# An antibody Fv against a HicA family toxin

A lysine near the end of a target helix reached in between the antibody's heavy chain (HC) and light chain (LC), meeting polar groups from both. The target was a HicA family addiction module toxin from Pseudomonadota. All structures and changes in binding described here were computed predictions, with nothing measured at the bench.

Target sequence: MRYSSEKEINKLVRRLVISGWEFWHGGRHGRLRAPTGQSTISVPCTPSDHRAVRNFRSEVRRLSHELLNRAKNNLAG

Starting Fv: VH: QVQLVQSGAEVKKPGASVKVSCKGSGYNSNFGQLHWVRQAPGQRLEWIGEIIIVIDEPKYNQKFKGRVTLTVDISASTAYMELSSLRSEDTAVYYCARDAYIGGRAIIAIWGQGTLVTVSS VL: DVVMTQSPLSLPVTPGEPASISCRSSQSLVYSPDNTKLNWYLQKPGQSPQLLIYGLSNRLSGVPDRFSGSGSGTDFTLKISRVEAEDVGVYYCMQDLQTPYTFGQGTKVEIK

A model of the two together, with the target as the first chain:
Amino acid sequence: MRYSSEKEINKLVRRLVISGWEFWHGGRHGRLRAPTGQSTISVPCTPSDHRAVRNFRSEVRRLSHELLNRAKNNLAG
Amino acid sequence: QVQLVQSGAEVKKPGASVKVSCKGSGYNSNFGQLHWVRQAPGQRLEWIGEIIIVIDEPKYNQKFKGRVTLTVDISASTAYMELSSLRSEDTAVYYCARDAYIGGRAIIAIWGQGTLVTVSS
Amino acid sequence: DVVMTQSPLSLPVTPGEPASISCRSSQSLVYSPDNTKLNWYLQKPGQSPQLLIYGLSNRLSGVPDRFSGSGSGTDFTLKISRVEAEDVGVYYCMQDLQTPYTFGQGTKVEIK
């Protein structure tokens, strides 16, 4: 399945969906949410420069670490 | 149900490399880490490192940094540990282990059967 | 690194008698009031480690109630109220507060 015209973003989203993250279309943008369902991030479907790739990867990394820290330490929210 | 099945025993010479595989069954965890732990004969367990599965991000015990590489192929449900520049003191049973979500916490609880790596001249 | 120190290292026991294993950490393992990052594992002969107790005193489902964990921020105890033959093996305390995660030396429990 194709989630973005940008190859690296598409590869990362595919990996996350296989791991149980939820993807859907929200208007003109793709949306992505971790299994805990707390936050959504926008998927750059047709990004025009490589900064979009870095920003998206950083957001995914931030949410992944947040999810793991919550699970490790039994934190609310 | 989650099980971890590791590759078979290896015999290596000093200076060689070894790559141990750890295949998971079941995809019940949507998060968590895979850990590698070793146990030399008659010695305590020693944590080598961990990898955040979904983003393929490793963290290493500094003792092994530069000699160990952790990777995961999520579509094949298989993780790998590669240890290079082997020495006789690297002779140990190598375990992969995974977090389980218990009482609202991620705790190392699911262990592979272990892979004996023997380094001898 | 957090140093984990166990005593005794060898513990021969008569079946039906109690056993007590001590573990000490070089720093506090308290993350929050109800979350002390101290776990206990049993490694039976020829087997992989198995989790018994997590977060100081929480027994894993299926672990008999003869096992109990207790302690403070740096001093911890695993008790077996009545040792059975199936309890033989090496017991390890382990901290998962900070990396590198570290284990005690192990306490070998055996029937005498």

That lysine was Lys72, with numbering sequential along each chain rather than by an antibody scheme. Each design was made from, and compared with, the best one so far, called the baseline.

## Around target Lys72

LC Val30→Leu left predicted affinity about where it was. Neither side chain at this CDR-L1 position kept in contact with the target.

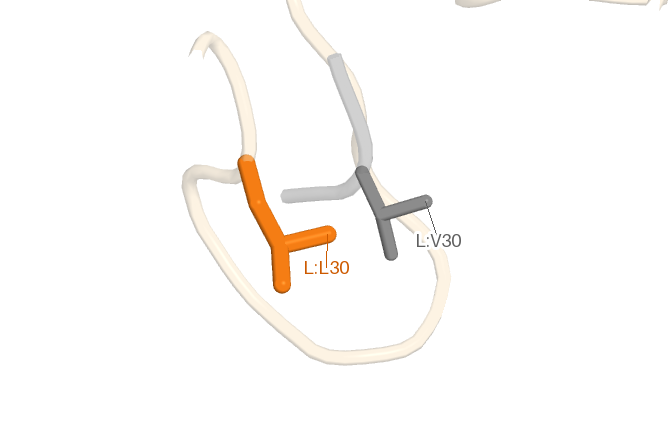
LC Val30→Leu, with no target residue near enough to draw; close-ups show old side chains in gray, new ones in orange and target residues in blue. These views use one predicted model apiece and draw its polar contacts as dashes; the discussion ignores those that don't recur across predictions.

HC Glu50→Gln/Glu57→Trp was expected to hurt badly. In CDR-H2, Glu50 had formed a salt bridge with target Lys72, while Glu57 had paired with target Arg61 and hydrogen-bonded to His65. The variant could not be placed reliably. Removing acids from opposite a basic surface was a plausible cause, though the changes could not be separated.

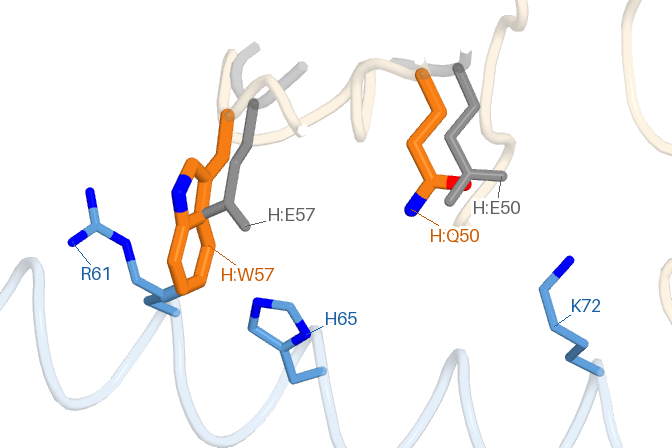
HC Glu50→Gln/Glu57→Trp with target Arg61, His65 and Lys72.

Predicted affinity was far lower with LC Lys37→Ser. This CDR-L1 lysine had hydrogen-bonded to the backbone of target Lys72. Serine was probably too short to reach, although there was no dependable model to check.

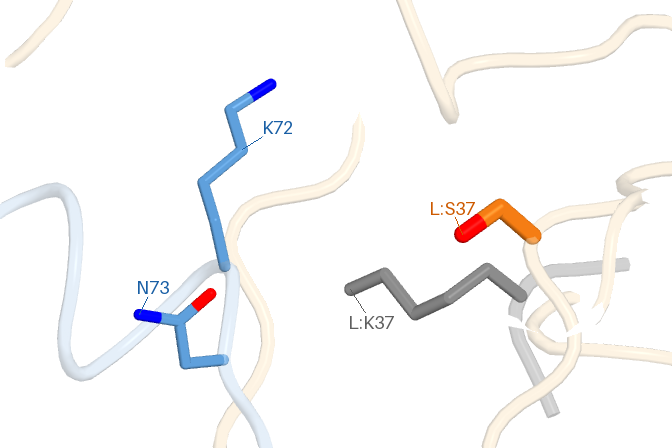
LC Lys37→Ser beside target Lys72 and Asn73.

LC Tyr101→Ser, in CDR-L3, made little difference to predicted affinity. The tyrosine's hydrogen bond to target Lys72 disappeared, while LC Lys37 gained one to target Asn73, perhaps in compensation.

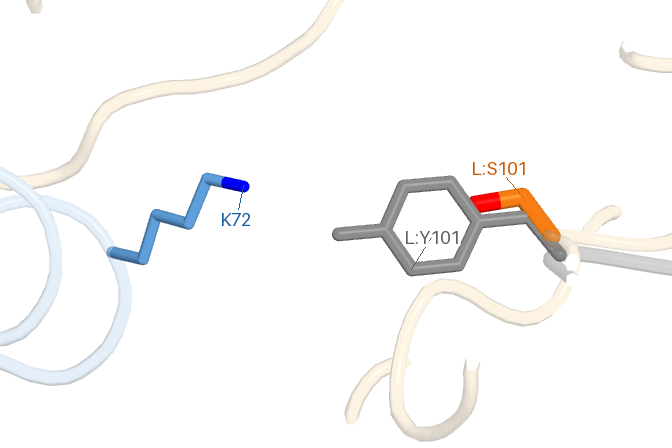
LC Tyr101→Ser and target Lys72.

## The heavy-chain loops over target Leu67 and Ala71

HC Phe31→Val/Tyr101→Trp lowered predicted affinity. Phe31 in CDR-H1 had rested on target Leu67, and Tyr101 in CDR-H3 on target Ala71. The new binding geometry was uncertain, and neither change could be blamed alone.

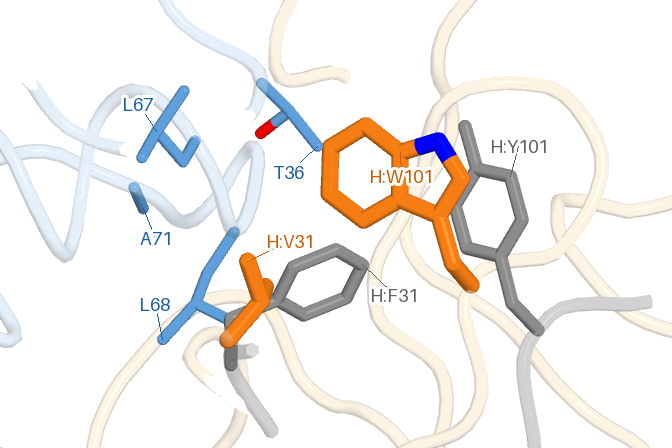
HC Phe31→Val/Tyr101→Trp with target Thr36, Leu67, Leu68 and Ala71.

HC Ala106→Leu was expected to help, and this design became the baseline. Like alanine, the CDR-H3 leucine made a backbone-to-backbone hydrogen bond with target Ala71 and lay against Ala71 and Lys72. Its larger nonpolar side chain may have filled the space beside the helix better. LC Lys37 also picked up a hydrogen bond to target Asn73.

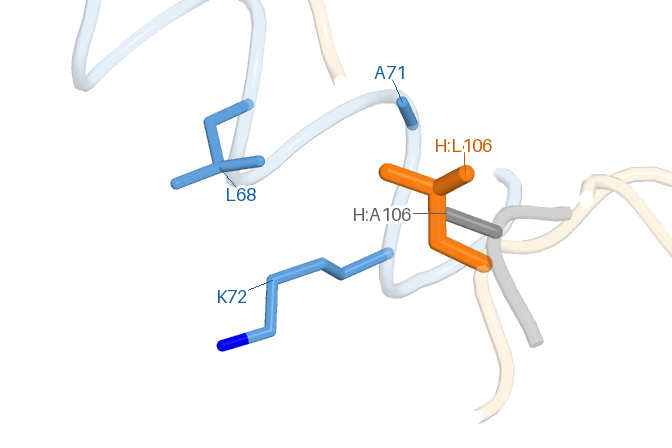
HC Ala106→Leu beside target Leu68, Ala71 and Lys72.

Next door, HC Ile107→Leu was predicted to be roughly neutral. Neither isomer engaged the target steadily, and HC Asn30 lost its contact with target Pro35 at no apparent cost.

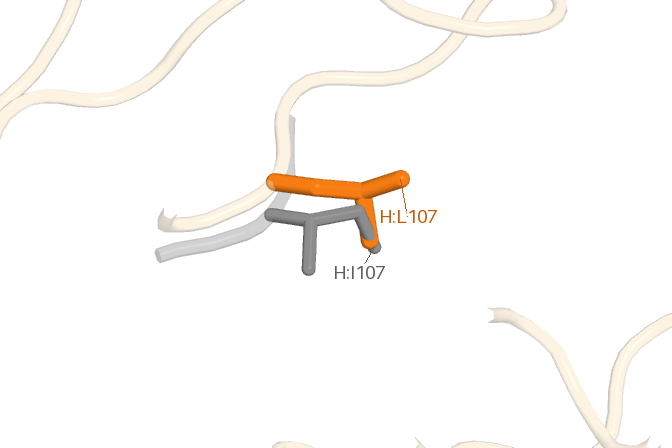
HC Ile107→Leu, with no target residue in drawing range.

With HC Tyr101→Leu, predicted affinity hardly moved. Leucine gave up the ring's contact with target Ala71, and HC Asn30 again left target Pro35. On this baseline, the tyrosine's packing seemed dispensable.

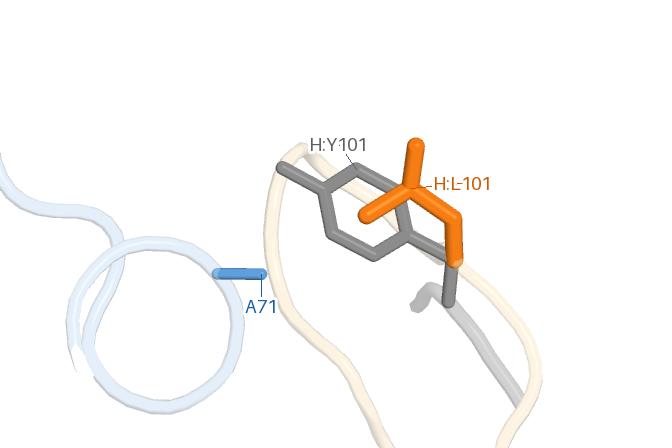
HC Tyr101→Leu and target Ala71.

## The flanks at CDR-H1 and CDR-L1

HC Asn30→Phe/Phe31→Lys was expected neither to help nor to hurt. In the baseline, Asn30 hydrogen-bonded to the backbone of target Ser19 and touched Pro35, while Phe31 lay against target Thr36, Leu67 and Ala71. Both replacements merely grazed Ser19. The contacts did not explain why so much could be lost so cheaply.

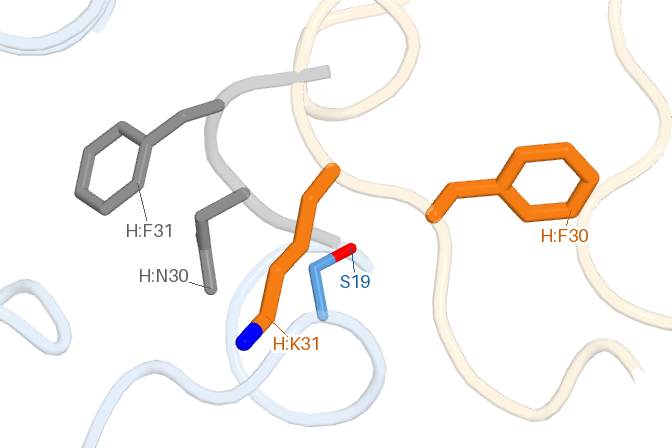
HC Asn30→Phe/Phe31→Lys near target Ser19, with the old binder laid onto the new pose.

LC Tyr31→Met gave a lower predicted affinity. The tyrosine had covered Asn73 and Leu75, where the target helix ran into a loop; methionine kept only Asn73. HC Leu106 also came away from target Lys72, and LC Lys37 lost its bond to target Asn73. A broad, rigid ring may have supported this edge better than a flexible chain.

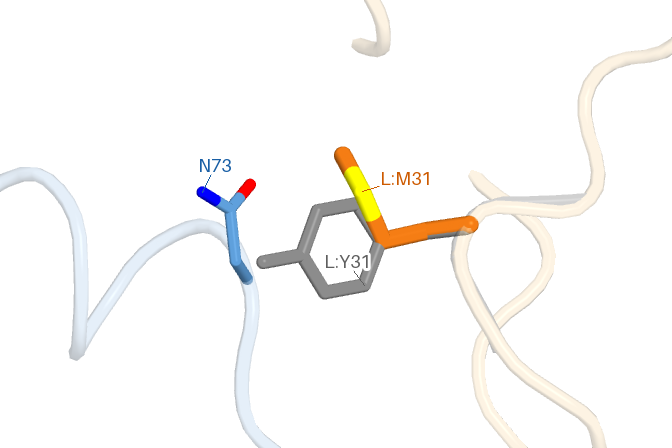
LC Tyr31→Met at target Asn73, with the old binder superposed on the new pose.

Predicted affinity held steady with HC Asn28→Ile/Phe31→Leu. Asn28 had only brushed target Ser19, and isoleucine made no lasting contact. Leu31 retained target Leu67 but not Thr36 or Ala71, and HC Asn30 slipped off target Pro35. Position 31 again appeared not to require a ring.

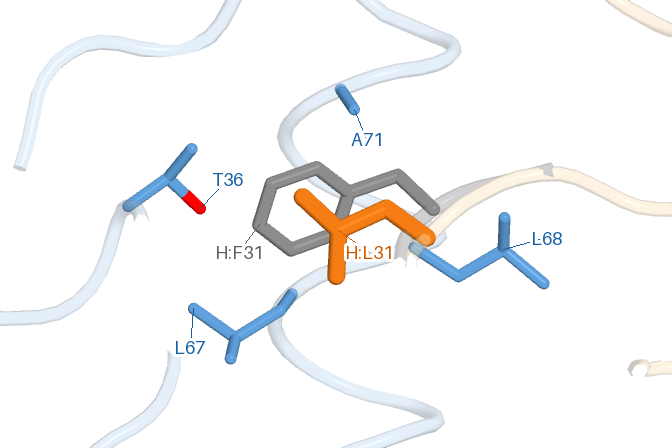
HC Phe31→Leu among target Thr36, Leu67, Leu68 and Ala71.

## The helix face from target Leu68 to Lys72

HC Leu106→Trp sharply lowered predicted affinity. Leucine had sat against target Ala71 and Lys72, and no trustworthy arrangement emerged for tryptophan. With the backbone hydrogen bond holding this position close to the helix, there was probably room for leucine but not for an indole.

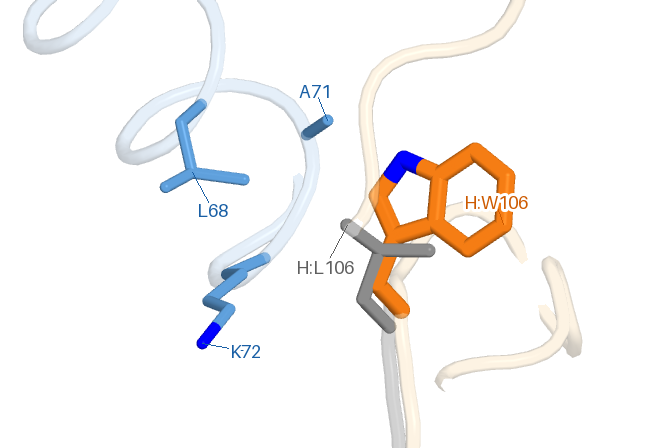
HC Leu106→Trp with target Leu68, Ala71 and Lys72.

HC Gln33→Trp raised predicted affinity and was carried forward alongside HC Leu106. The CDR-H1 glutamine had touched target Leu68 and hydrogen-bonded to Lys72. Tryptophan packed against both, its flat face plausibly suiting the leucine and the lysine's aliphatic stem.

The surroundings shifted too. LC Asp96 gained a backbone hydrogen bond to target Lys72, and HC Asn30 traded its contact with target Pro35 for a hydrogen bond to Ser19. Less favorably, HC Leu106 stopped touching target Lys72, and the like charge of LC Lys37 came close to that lysine.

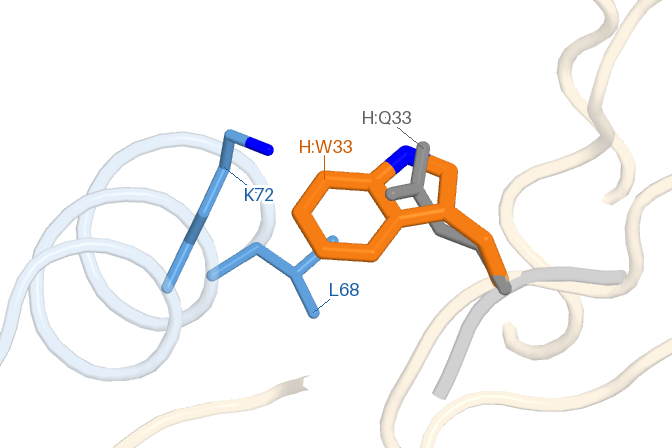
HC Gln33→Trp with target Leu68 and Lys72.

HC Tyr101→Ala was expected to hurt. Its contact with target Ala71 vanished, as did the bond from HC Asn30 to target Ser19, although HC Leu106 regained target Lys72. Leucine had shed the same Ala71 contact without penalty, so that loss alone was a poor explanation. Side-chain bulk or the changed baseline may have mattered.

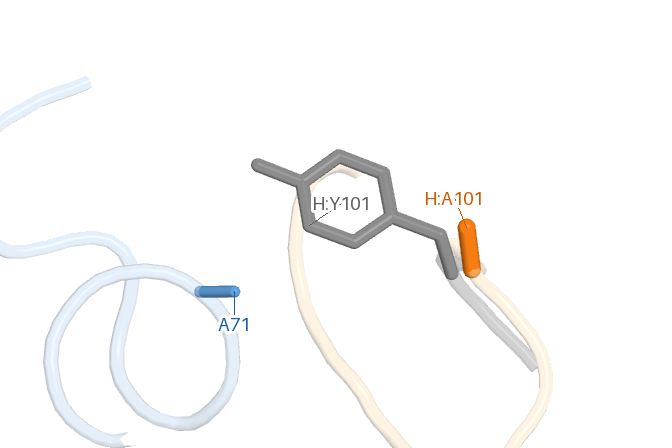
HC Tyr101→Ala and target Ala71.

## Within CDR-H1

Predicted affinity was higher with HC Asn28→Ile/Leu34→Ser, and both changes joined the baseline. Neither position touched the target consistently, before or after, so the contacts offered no explanation. An effect on loop shape was possible. Ile28 had appeared earlier in a neutral pair, but neither change was tested alone.

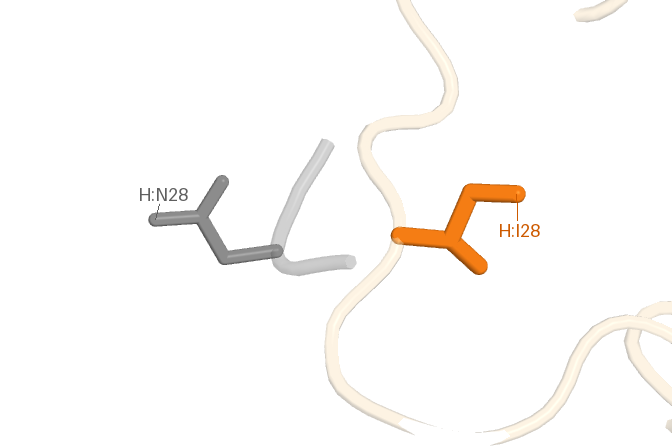
HC Asn28→Ile, with the old binder laid onto the new pose and no target residue close enough to show.

## The patch at target Arg61

HC Ile55→Thr/Leu106→Val made predicted affinity much lower. Ile55 in CDR-H2 had leaned on target Arg61 and Ser64, and Leu106 had packed against and hydrogen-bonded to target Ala71. The new complex was too uncertain to read. Both changes removed nonpolar surface, and either could have been responsible.

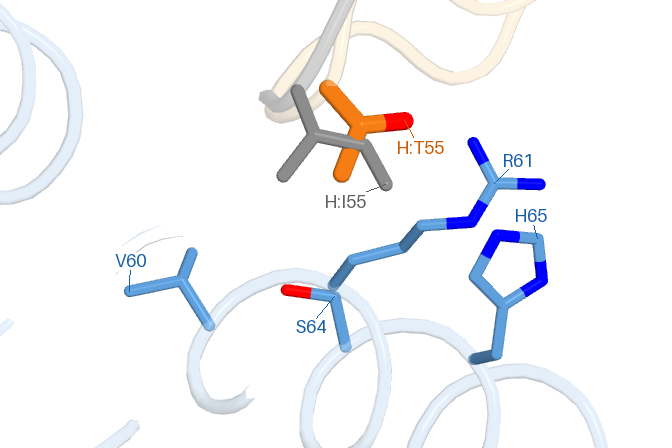
HC Ile55→Thr with target Val60, Arg61, Ser64 and His65.

HC Gly32→Val/Glu57→Tyr was expected to hurt considerably. Valine, like glycine, only skimmed target Leu68. Tyrosine still lay against target Arg61 but lost the salt bridge and the hydrogen bond to His65. CDR-H1 contacts also rearranged: HC Phe31 left target Ala71 and met Trp21 and Ser64, HC Trp33 reached target His65, and HC Asn30 let go of target Ser19. The missing carboxylate was a reasonable suspect, though replacing a glycine could also have strained the loop.

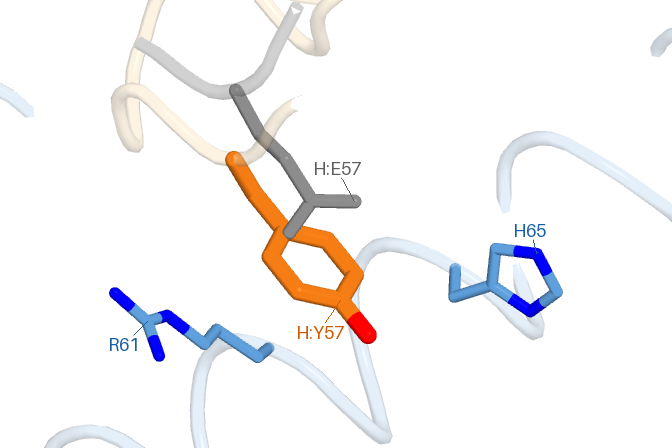
HC Glu57→Tyr facing target Arg61 and His65.

## CDR-H3 near target Asn74

HC Gly103→Arg left predicted affinity essentially unchanged. Either residue made only glancing contact with target Asn74, so the added charge apparently found no partner.

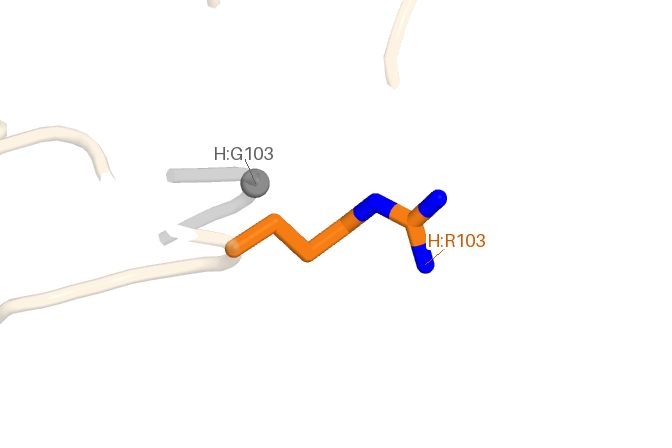
HC Gly103→Arg, with no target residue near enough to draw.

## The interface as a whole

The best design carried HC Asn28→Ile/Gln33→Trp/Leu34→Ser/Ala106→Leu, with the LC unchanged. Its predicted affinity was far higher than that of the start, and its interface was modelled with moderate confidence.

Final Fv: VH: QVQLVQSGAEVKKPGASVKVSCKGSGYISNFGWSHWVRQAPGQRLEWIGEIIIVIDEPKYNQKFKGRVTLTVDISASTAYMELSSLRSEDTAVYYCARDAYIGGRLIIAIWGQGTLVTVSS VL: DVVMTQSPLSLPVTPGEPASISCRSSQSLVYSPDNTKLNWYLQKPGQSPQLLIYGLSNRLSGVPDRFSGSGSGTDFTLKISRVEAEDVGVYYCMQDLQTPYTFGQGTKVEIK

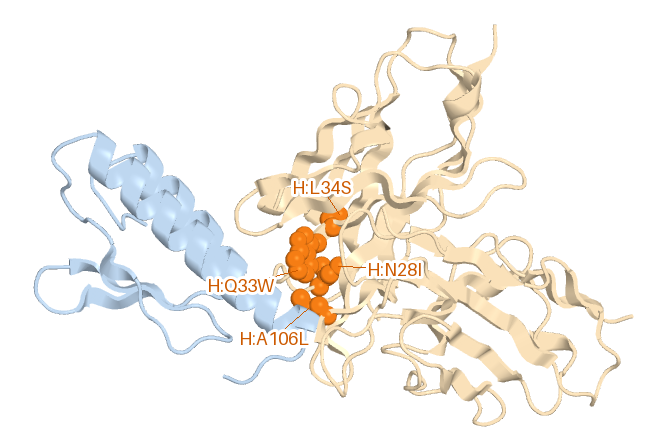
The final complex, with the target pale blue, the binder pale orange and side chains that differ from the start as orange spheres.

The predictions favored nonpolar cover for the target helix at Leu68, Ala71 and Lys72, supplied by tryptophan at HC 33 and leucine at HC 106. At the helix end, they preferred a long hydrogen-bond donor, LC Lys37, to reach the target backbone, and an aromatic ring, LC Tyr31, over target Asn73 and Leu75. In the final model, target Lys72 formed its salt bridge with LC Asp96 rather than HC Glu50.

Toward the other end, CDR-H2 backbone groups held target Arg15. The predictions also supported keeping an acid at HC 57 for target Arg61 and His65, with a nonpolar residue at HC 55, although those positions were only changed in pairs. HC 31, 103 and 107 and LC 30 and 101 tolerated some substitution. The changes to avoid, by these predictions, were stripping the CDR-H2 acids, shortening LC Lys37, removing the ring at LC 31, cutting HC 101 down to alanine and crowding HC 106 with tryptophan.